Interviewer: The target is a NADAR family protein from Staphylococcaceae: MSERKIMENDKYVGFLGCEFSNFYKCSFELKGITFDSSEKAFMYCKAMLFNDKEIAEMILKSKSVKECKRLGRKVRNYDDKIWNENKEKYMRIILFKKFSSDEKLKNMLLNTGNKIIVECAPFDKEWGIGIDVDDLMNGKKWKGKNKLGKVLMIVRELIREV

The starting binder is a nanobody, numbered sequentially rather than by an antibody scheme: EVQLVESGGGLVQPGGSLRLSCAASGFTSSNYRMGWFRQAPGQEREFVALIRSIGGSTDYSDSAKGRFTISRDNAKNTVYLQMNSLKPEDTGVYFCAARVLIIVGGGLTLQDYWGQGTQVTVSS

In silico complex, binder last:
């Protein structure tokens, strides 16, 4: 299990393995179903997008986040273009539900102020920034897309509006 | 269909009190803030108070602070504005408003709703 890291400077909140992570155990409801992680909800949405009800049910019954991720790779009739067109919209809805469902999670997200939230995943330039937390704090430049951080910042603003 | 129905307005003497109610129905989301705005004749509609859905945090205009209290009964989907120490300057039509996060076209959208308003008159 990844060690929990959250660090900030004047510009950034950089994180790995913490409450902002899709692997964090939590509790929120989406369309009448209770999920215990945003990863489980995300993989469930993937399976349902491609009408793979069998994999979707296995994801719901899964006991671990690693199993959810593994099952997500097995979704049948997968189409990369269709998934890429929908995955950020799903993540926005999922993370809104996660961070609005629990006062601690809500406050943690709001307490990031207006700083840029970044996932410091050295091996992930799509959802993260492609460098670790220590490198970020030491001023190393990064070129990752930071999709997870961007969704978190959008959700931060939406929570402020309701 | 979302509906906001205000009640509790009326005529009151300076220094008096009124309690406004706003009953909300038709929401498809539990994530919405509610609040009160007011409009005096010839003036723009102005913010009075709001209460958020999560955590119940509140905000007040400078003129409302210390005199007005907003509260929420989640079981009844009703928001209240307790107005104390009323002044002639508080006279106006009080509107209930809601801002709701809804899903449209697969995305999250903020939608505003307004009630019809209830008249509050503070006069001797």
């Amino acid at each position: 299990m990844s060690e929990r890291k959250i660090m900030e400077n004047d510009k950034y909140v950089g994180f790995l393995g913490c409450e902002f992570s899709n692997f964090y155990k939590c509790s929120f409801e989406l369309k009448g179903i209770t999920f215990d992680s945003s990863e489980k909800a995300f993989m469930y949405c993937k399976a349902m997008l491609f009408n793979d009800k069998e994999i979707a049910e296995m994801i719901l019954k899964s006991k671990s986040v690693k199993e959810c991720k593994r099952l997500g790779r097995k979704v049948r009739n997968y189409d990369d273009k269709i998934w890429n067109e929908n995955k950020e919209k799903y993540m926005r809805i999922i993370l809104f539900k996660k961070f609005s469902s629990d006062e601690k999670l809500k406050n943690m997200l709001l307490n990031t102020g207006n700083k840029i939230i970044v996932e410091c995943a050295p091996f992930d330039k799509e959802w993260g920034i492609g460098i670790d937390v220590d490198d970020l704090m030491n001023g190393k430049k990064w070129k990752g897309k930071n999709k997870l951080g961007k969704v978190l910042m959008i959700v931060r603003e939406l929570i402020r509006e309701v | 269909e979302v509906q906001l129905v205000e009640s509790g307005g009326g005529l009151v003497q300076p220094g008096g009190s009124l309690r406004l109610s706003c009953a909300a129905s038709g929401f498809t989301s539990s994530n919405y803030r509610m609040g009160w705005f007011r409009q005096a004749p010839g003036q723009e509609r102005e913010f009075v108070a709001l209460i958020r859905s999560i955590g119940g945090s509140t905000d007040y205009s400078d003129s409302a602070k210390g005199r007005f209290t907003i509260s929420r009964d989640n079981a009844k989907n009703t928001v209240y504005l307790q107005m104390n120490s009323l002044k002639p300057e508080d006279t106006g039509v009080y509107f209930c408003a809601a801002r709701v996060l809804i899903i449209v076209g697969g995305g999250l959208t903020l939608q505003d709703y307004w009630g019809q308003g209830t008249q509050v008159t503070v006069s001797s």

Where do they meet?

Designer: All the structures and outcomes here are computed predictions, and none is a measurement. The nanobody sits on a helical patch of the target, including I93, F96 and L158, and on its last residues, E161 and V162. Each step is compared with the best design so far, the reference.

Interviewer: What happens with R33Y, in the binder's CDR1?

Designer: R33 forms a salt bridge with target E161, and lies against and hydrogen-bonds to both E161 and V162. With tyrosine, predicted affinity is far lower. No reliable pose emerges, but losing the positive charge beside an acidic residue is a plausible cause.

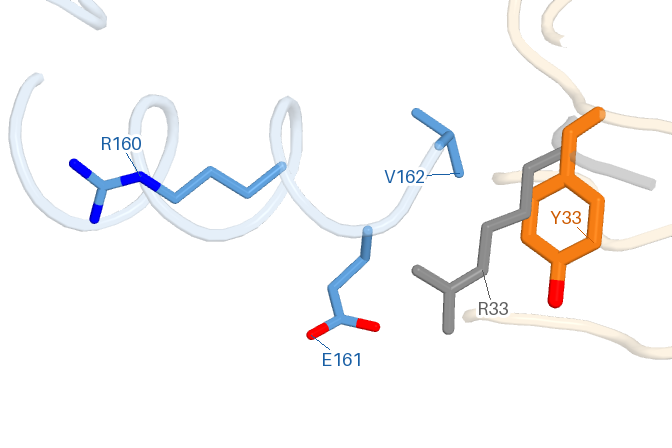
R33Y near target R160, E161 and V162, with the old side chain gray, the new one orange and target residues blue. Only one of the repeated predictions is pictured each time, with dashes for its possible hydrogen bonds; the text goes by what most predictions agree on, which may be fewer bonds.

Interviewer: And R33I, replacing the same arginine?

Designer: It is strongly disfavored by the calculation, and its placement is uncertain. Isoleucine is short and nonpolar, so it presumably cannot replace arginine's polar contacts.

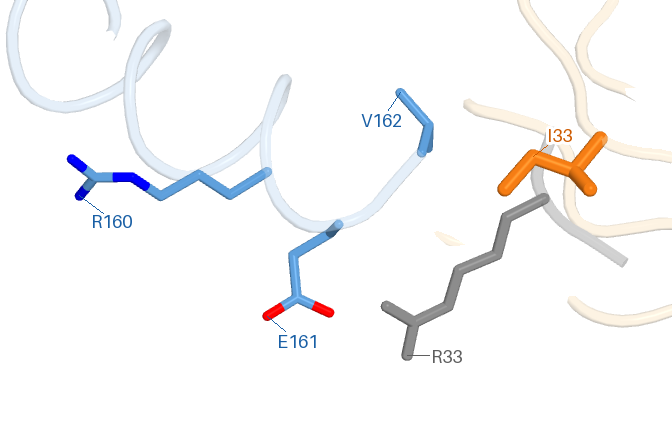
R33I beside target R160, E161 and V162.

Interviewer: What about N31V with R52W?

Designer: Binder N31 rests on target F96, and R52, in CDR2, on target V162. The pair is much less likely to bind, by the model. There is no dependable structure to inspect. Tryptophan may crowd the target's tail, but either mutation could be responsible.

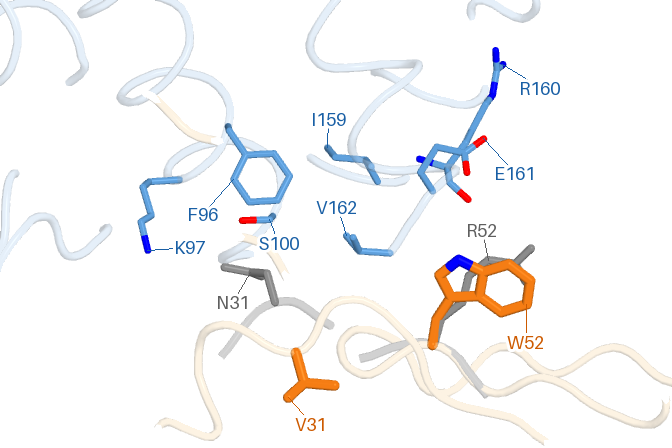
R52W and N31V, with target residues including F96 and V162.

Interviewer: How do R99L and L108V fare, in CDR3?

Designer: R99 makes another salt bridge to target E161, while L108 nestles among target R92, I93, F96 and L158. The predicted effect is strongly negative, leaving the pose unresolved. Removing a charge and shortening a hydrophobic side chain could each contribute.

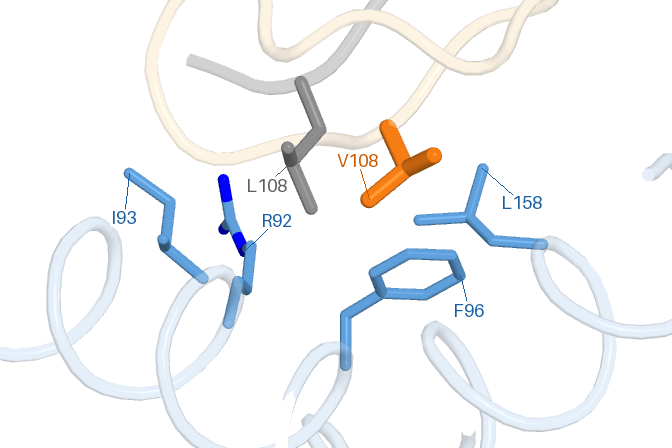
L108V among target R92, I93, F96 and L158.

Interviewer: Suppose R33L comes with I54R.

Designer: R33 holds target E161 and V162, and I54 leans on target S100 and K106. The variant is inferior by the score, with no trustworthy contacts. Leucine cannot form the salt bridge, and the new arginine may repel target K106.

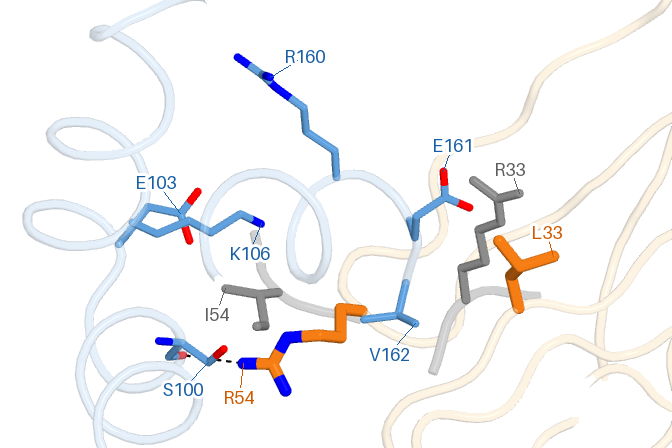
I54R and R33L, with target residues including S100, K106 and E161.

Interviewer: What does G55S do in CDR2?

Designer: G55 only grazes target K106. With serine, predicted affinity is higher, and this becomes the reference. S55 merely brushes target K106, I159, R160 and V162, but binder I54 gains a backbone-to-backbone hydrogen bond with V162. Meanwhile, I54 loses its packing on K106, and binder R33 its packing on V162. Serine, being less flexible than glycine, may help by settling the loop.

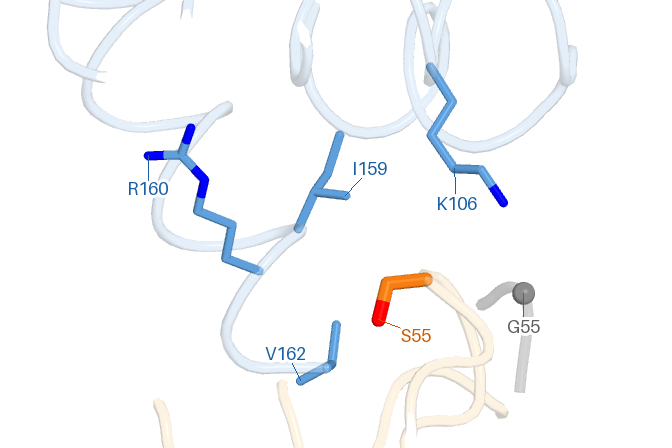
G55S near target K106, I159, R160 and V162.

Interviewer: With S55 carried forward, what about N31M?

Designer: N31 lies against target F96. The predicted effect is neutral, so the reference stays. Methionine keeps that contact and binder L101 picks up target V162, apparently without net benefit.

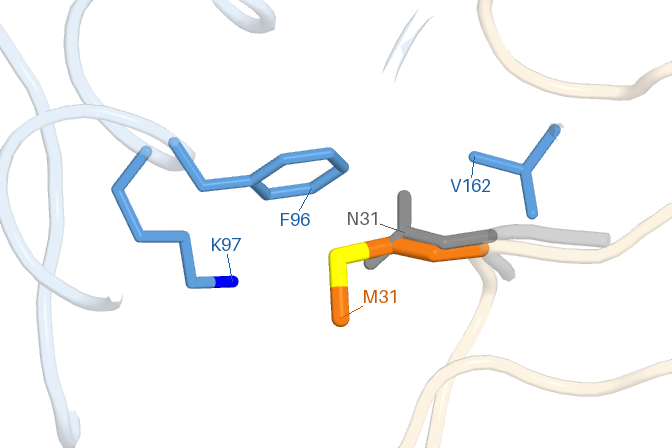
N31M beside target F96, K97 and V162.

Interviewer: And N31I together with Y32F?

Designer: Next to N31 and its contact with target F96, binder Y32 just skims target V162. This pair is far inferior by the score, and cannot be placed with confidence. Isoleucine's branching or the lost tyrosine hydroxyl might disturb CDR1.

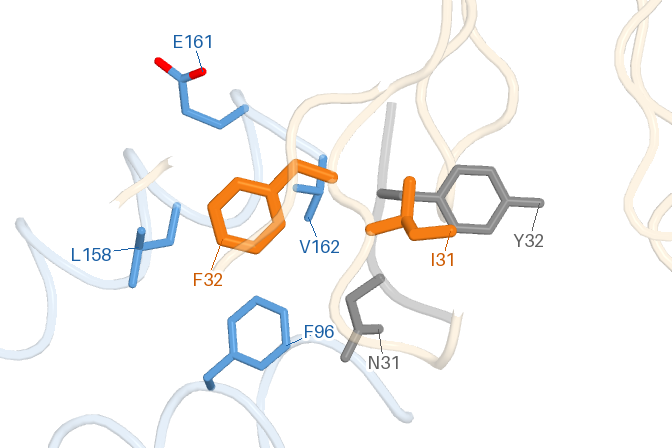
Y32F and N31I with target F96, L158, E161 and V162.

Interviewer: What if those positions take N31F and Y32M instead?

Designer: The same contacts with target F96 and V162 are at stake. Predicted affinity is much lower, again without a clear pose. Both pairs remove binder Y32, hinting that it supports the loop, though neither isolates it.

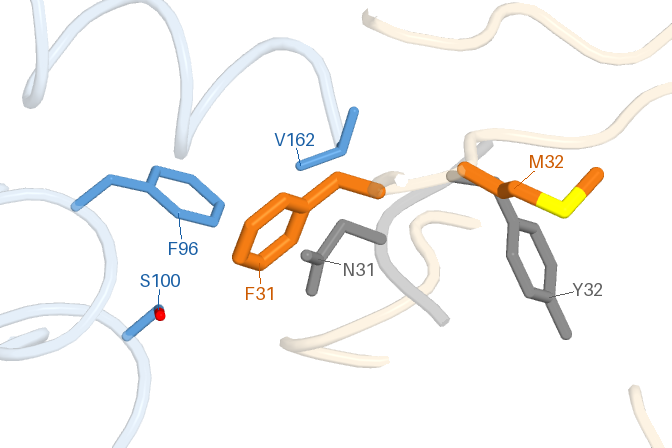
Y32M and N31F with target F96, S100 and V162.

Interviewer: How about R52S with L110F?

Designer: In this reference, R52 hydrogen-bonds to the backbone of target R160 and touches V162. L110, in CDR3, sits against target L158 and E161. The combination is heavily disfavored by the calculation, and no convincing arrangement appears. Phenylalanine may be too bulky there, or the arginine's contacts may be missed.

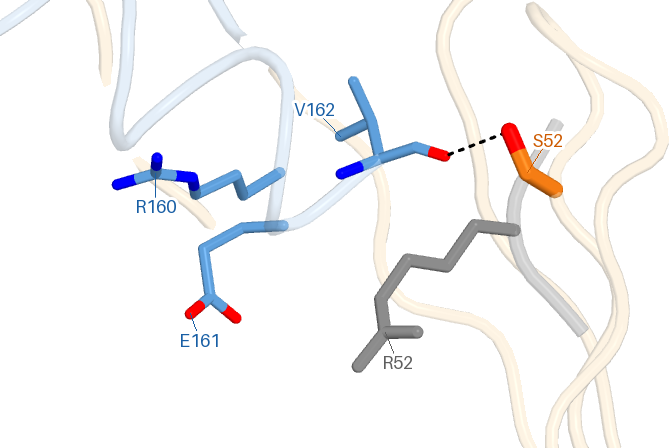
R52S near target R160, E161 and V162.

Interviewer: And R52Y with S53I?

Designer: R52 has those same contacts, and S53 shares a backbone hydrogen bond with target V162. The variant is far less likely to bind, by the model. Its geometry is uncertain, but adjacent bulky side chains could keep the target's tail away from the CDR2 backbone.

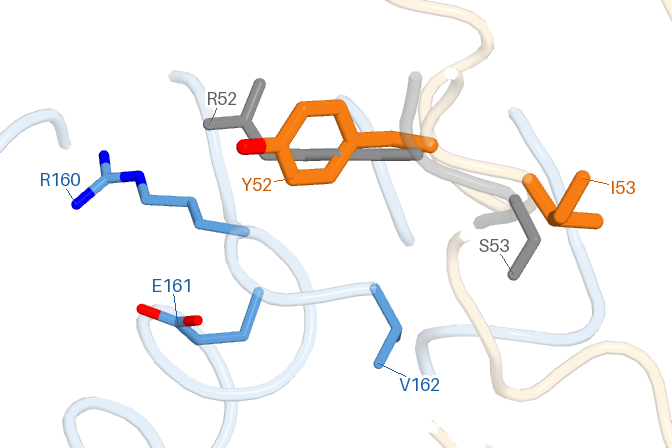
R52Y and S53I beside target R160, E161 and V162.

Interviewer: What comes of N31Y plus G106L?

Designer: N31 touches target F96, while G106, in CDR3, hardly reaches target K89 and I93. The predicted effect is positive, and both mutations enter the reference. Y31 lies against target F96 and V162 and hydrogen-bonds to K97. L106 spreads across target N86, K89, Y90 and I93. Each plausibly buries more surface, so neither can take sole credit.

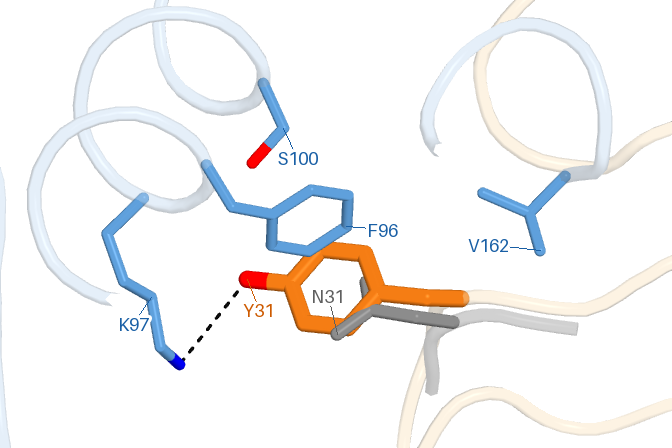
N31Y with target F96, K97, S100 and V162.

Interviewer: From there, what do Y31D and S55G do?

Designer: Y31 has the contacts just described, and S55 lightly touches target K106 and V162. Predicted affinity is lower. D31 only skims target F96, S100 and V162, and G55 grazes target E103 and K106. Binder R33 and S53 gain contacts with the target's tail, but I54 loses its packing and backbone bond to V162. The missing ring and a looser loop may both matter.

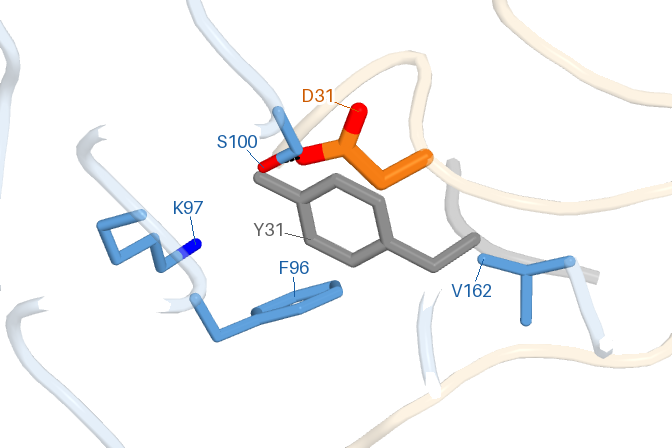
Y31D near target F96, K97, S100 and V162.

Interviewer: What about R33I combined with L110Y?

Designer: Here R33 packs and forms a salt bridge with target E161, which L110 scarcely touches. The step is disfavored by the calculation. I33 makes only glancing contact with target E161 and V162, and binder L108 slips off target R92. Y110 hydrogen-bonds to E161, and binder Y31 and L101 add contacts, but these seem not to make up for the losses.

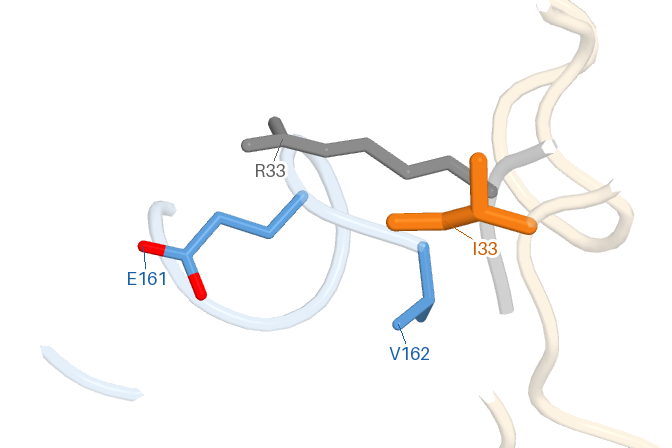
R33I beside target E161 and V162.

Interviewer: And R52S paired with G107Q?

Designer: R52 bonds to the backbone of target R160 and rests on E161 and V162, while G107, in CDR3, brushes target I93. This variant is superior by the score and becomes the reference. S52 hydrogen-bonds to the backbone of target V162, and Q107 has no lasting target contact. Binder R33 now bonds to the R160 backbone and meets V162, and Y31 packs against target K97, although binder I54 loses backbone bonds to target K106 and V162.

Serine may make room for R33. That casts suspicion on L110F in the earlier pairing, but the backgrounds differ and R52S never appears alone.

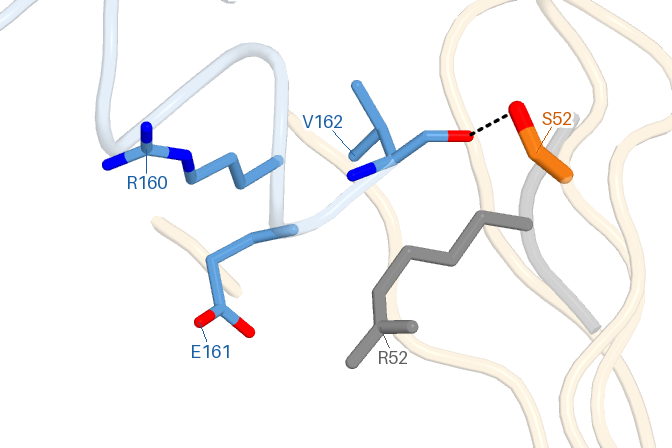
R52S with target R160, E161 and V162.

Interviewer: With S52 and Q107 in place, what does R33N do?

Designer: R33 now spans target R160, E161 and V162. With asparagine, the design is less likely to bind, by the model. N33 makes just a hydrogen bond to the backbone of E161, and binder Y31 loses target V162. Polarity alone seems insufficient without arginine's reach or charge.

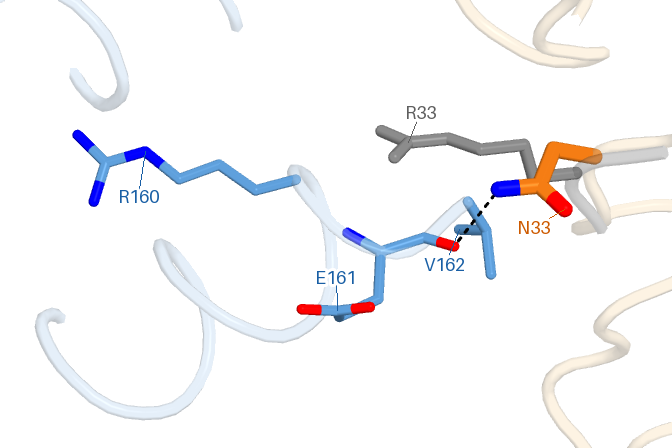
R33N near target R160, E161 and V162.

Interviewer: And I54L?

Designer: I54 sits against target K106 and V162. Predicted affinity is about the same, so isoleucine stays. Leucine keeps those contacts and adds target S100, I159 and a backbone bond to V162, while binder Y31 loses its packing on target K97. The gains and the loss may cancel.

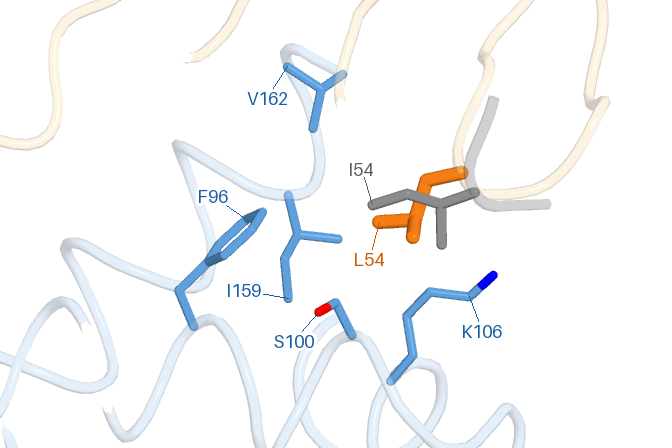
I54L among target F96, S100, K106, I159 and V162.

Interviewer: Which design is best overall?

Designer: The one carrying N31Y, R52S, G55S, G106L and G107Q. Its predicted affinity is far higher than the starting design's, and its interface is modelled with moderate confidence.

Its sequence is: EVQLVESGGGLVQPGGSLRLSCAASGFTSSYYRMGWFRQAPGQEREFVALISSISGSTDYSDSAKGRFTISRDNAKNTVYLQMNSLKPEDTGVYFCAARVLIIVGLQLTLQDYWGQGTQVTVSS

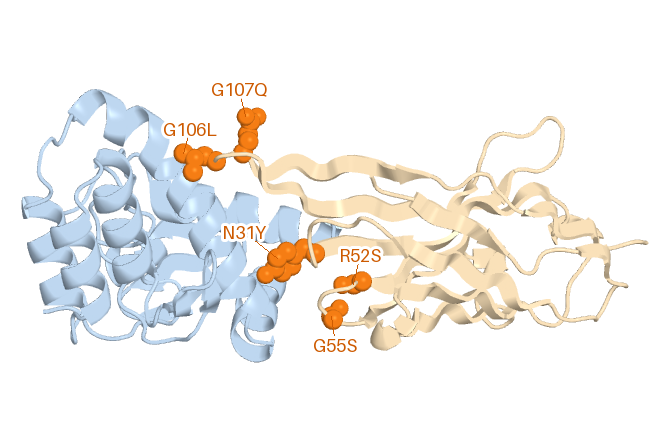
The whole final complex, with the target pale blue, the binder pale orange and side chains that differ from the start as orange spheres.

Interviewer: So what does this target want from a binder?

Designer: The predictions favor a polar grip on its tail alongside hydrophobic cover for its helices. At the tail, that means long, positive side chains at binder positions 33 and 99, with R33 reaching target R160 through V162 and R99 pairing with target E161. In CDR2, small S52 and the backbone of S53 hydrogen-bond to target V162. Position 54 takes isoleucine or leucine, and serine is preferred to glycine at 55.

On the helices, the favored design places Y31 and L101 against target F96, L106 and L108 around target I93, and L110 against target L158.

The clearest thing to avoid is replacing R33, since aromatic, aliphatic and short polar substitutes are each disfavored alone. The predictions also caution against binder changes that put large rings at 52 or 110, isoleucine at 53, arginine at 54 or aspartate at 31, or that remove Y32, R99 or L108. Those warnings are less certain, because they rest on paired mutations.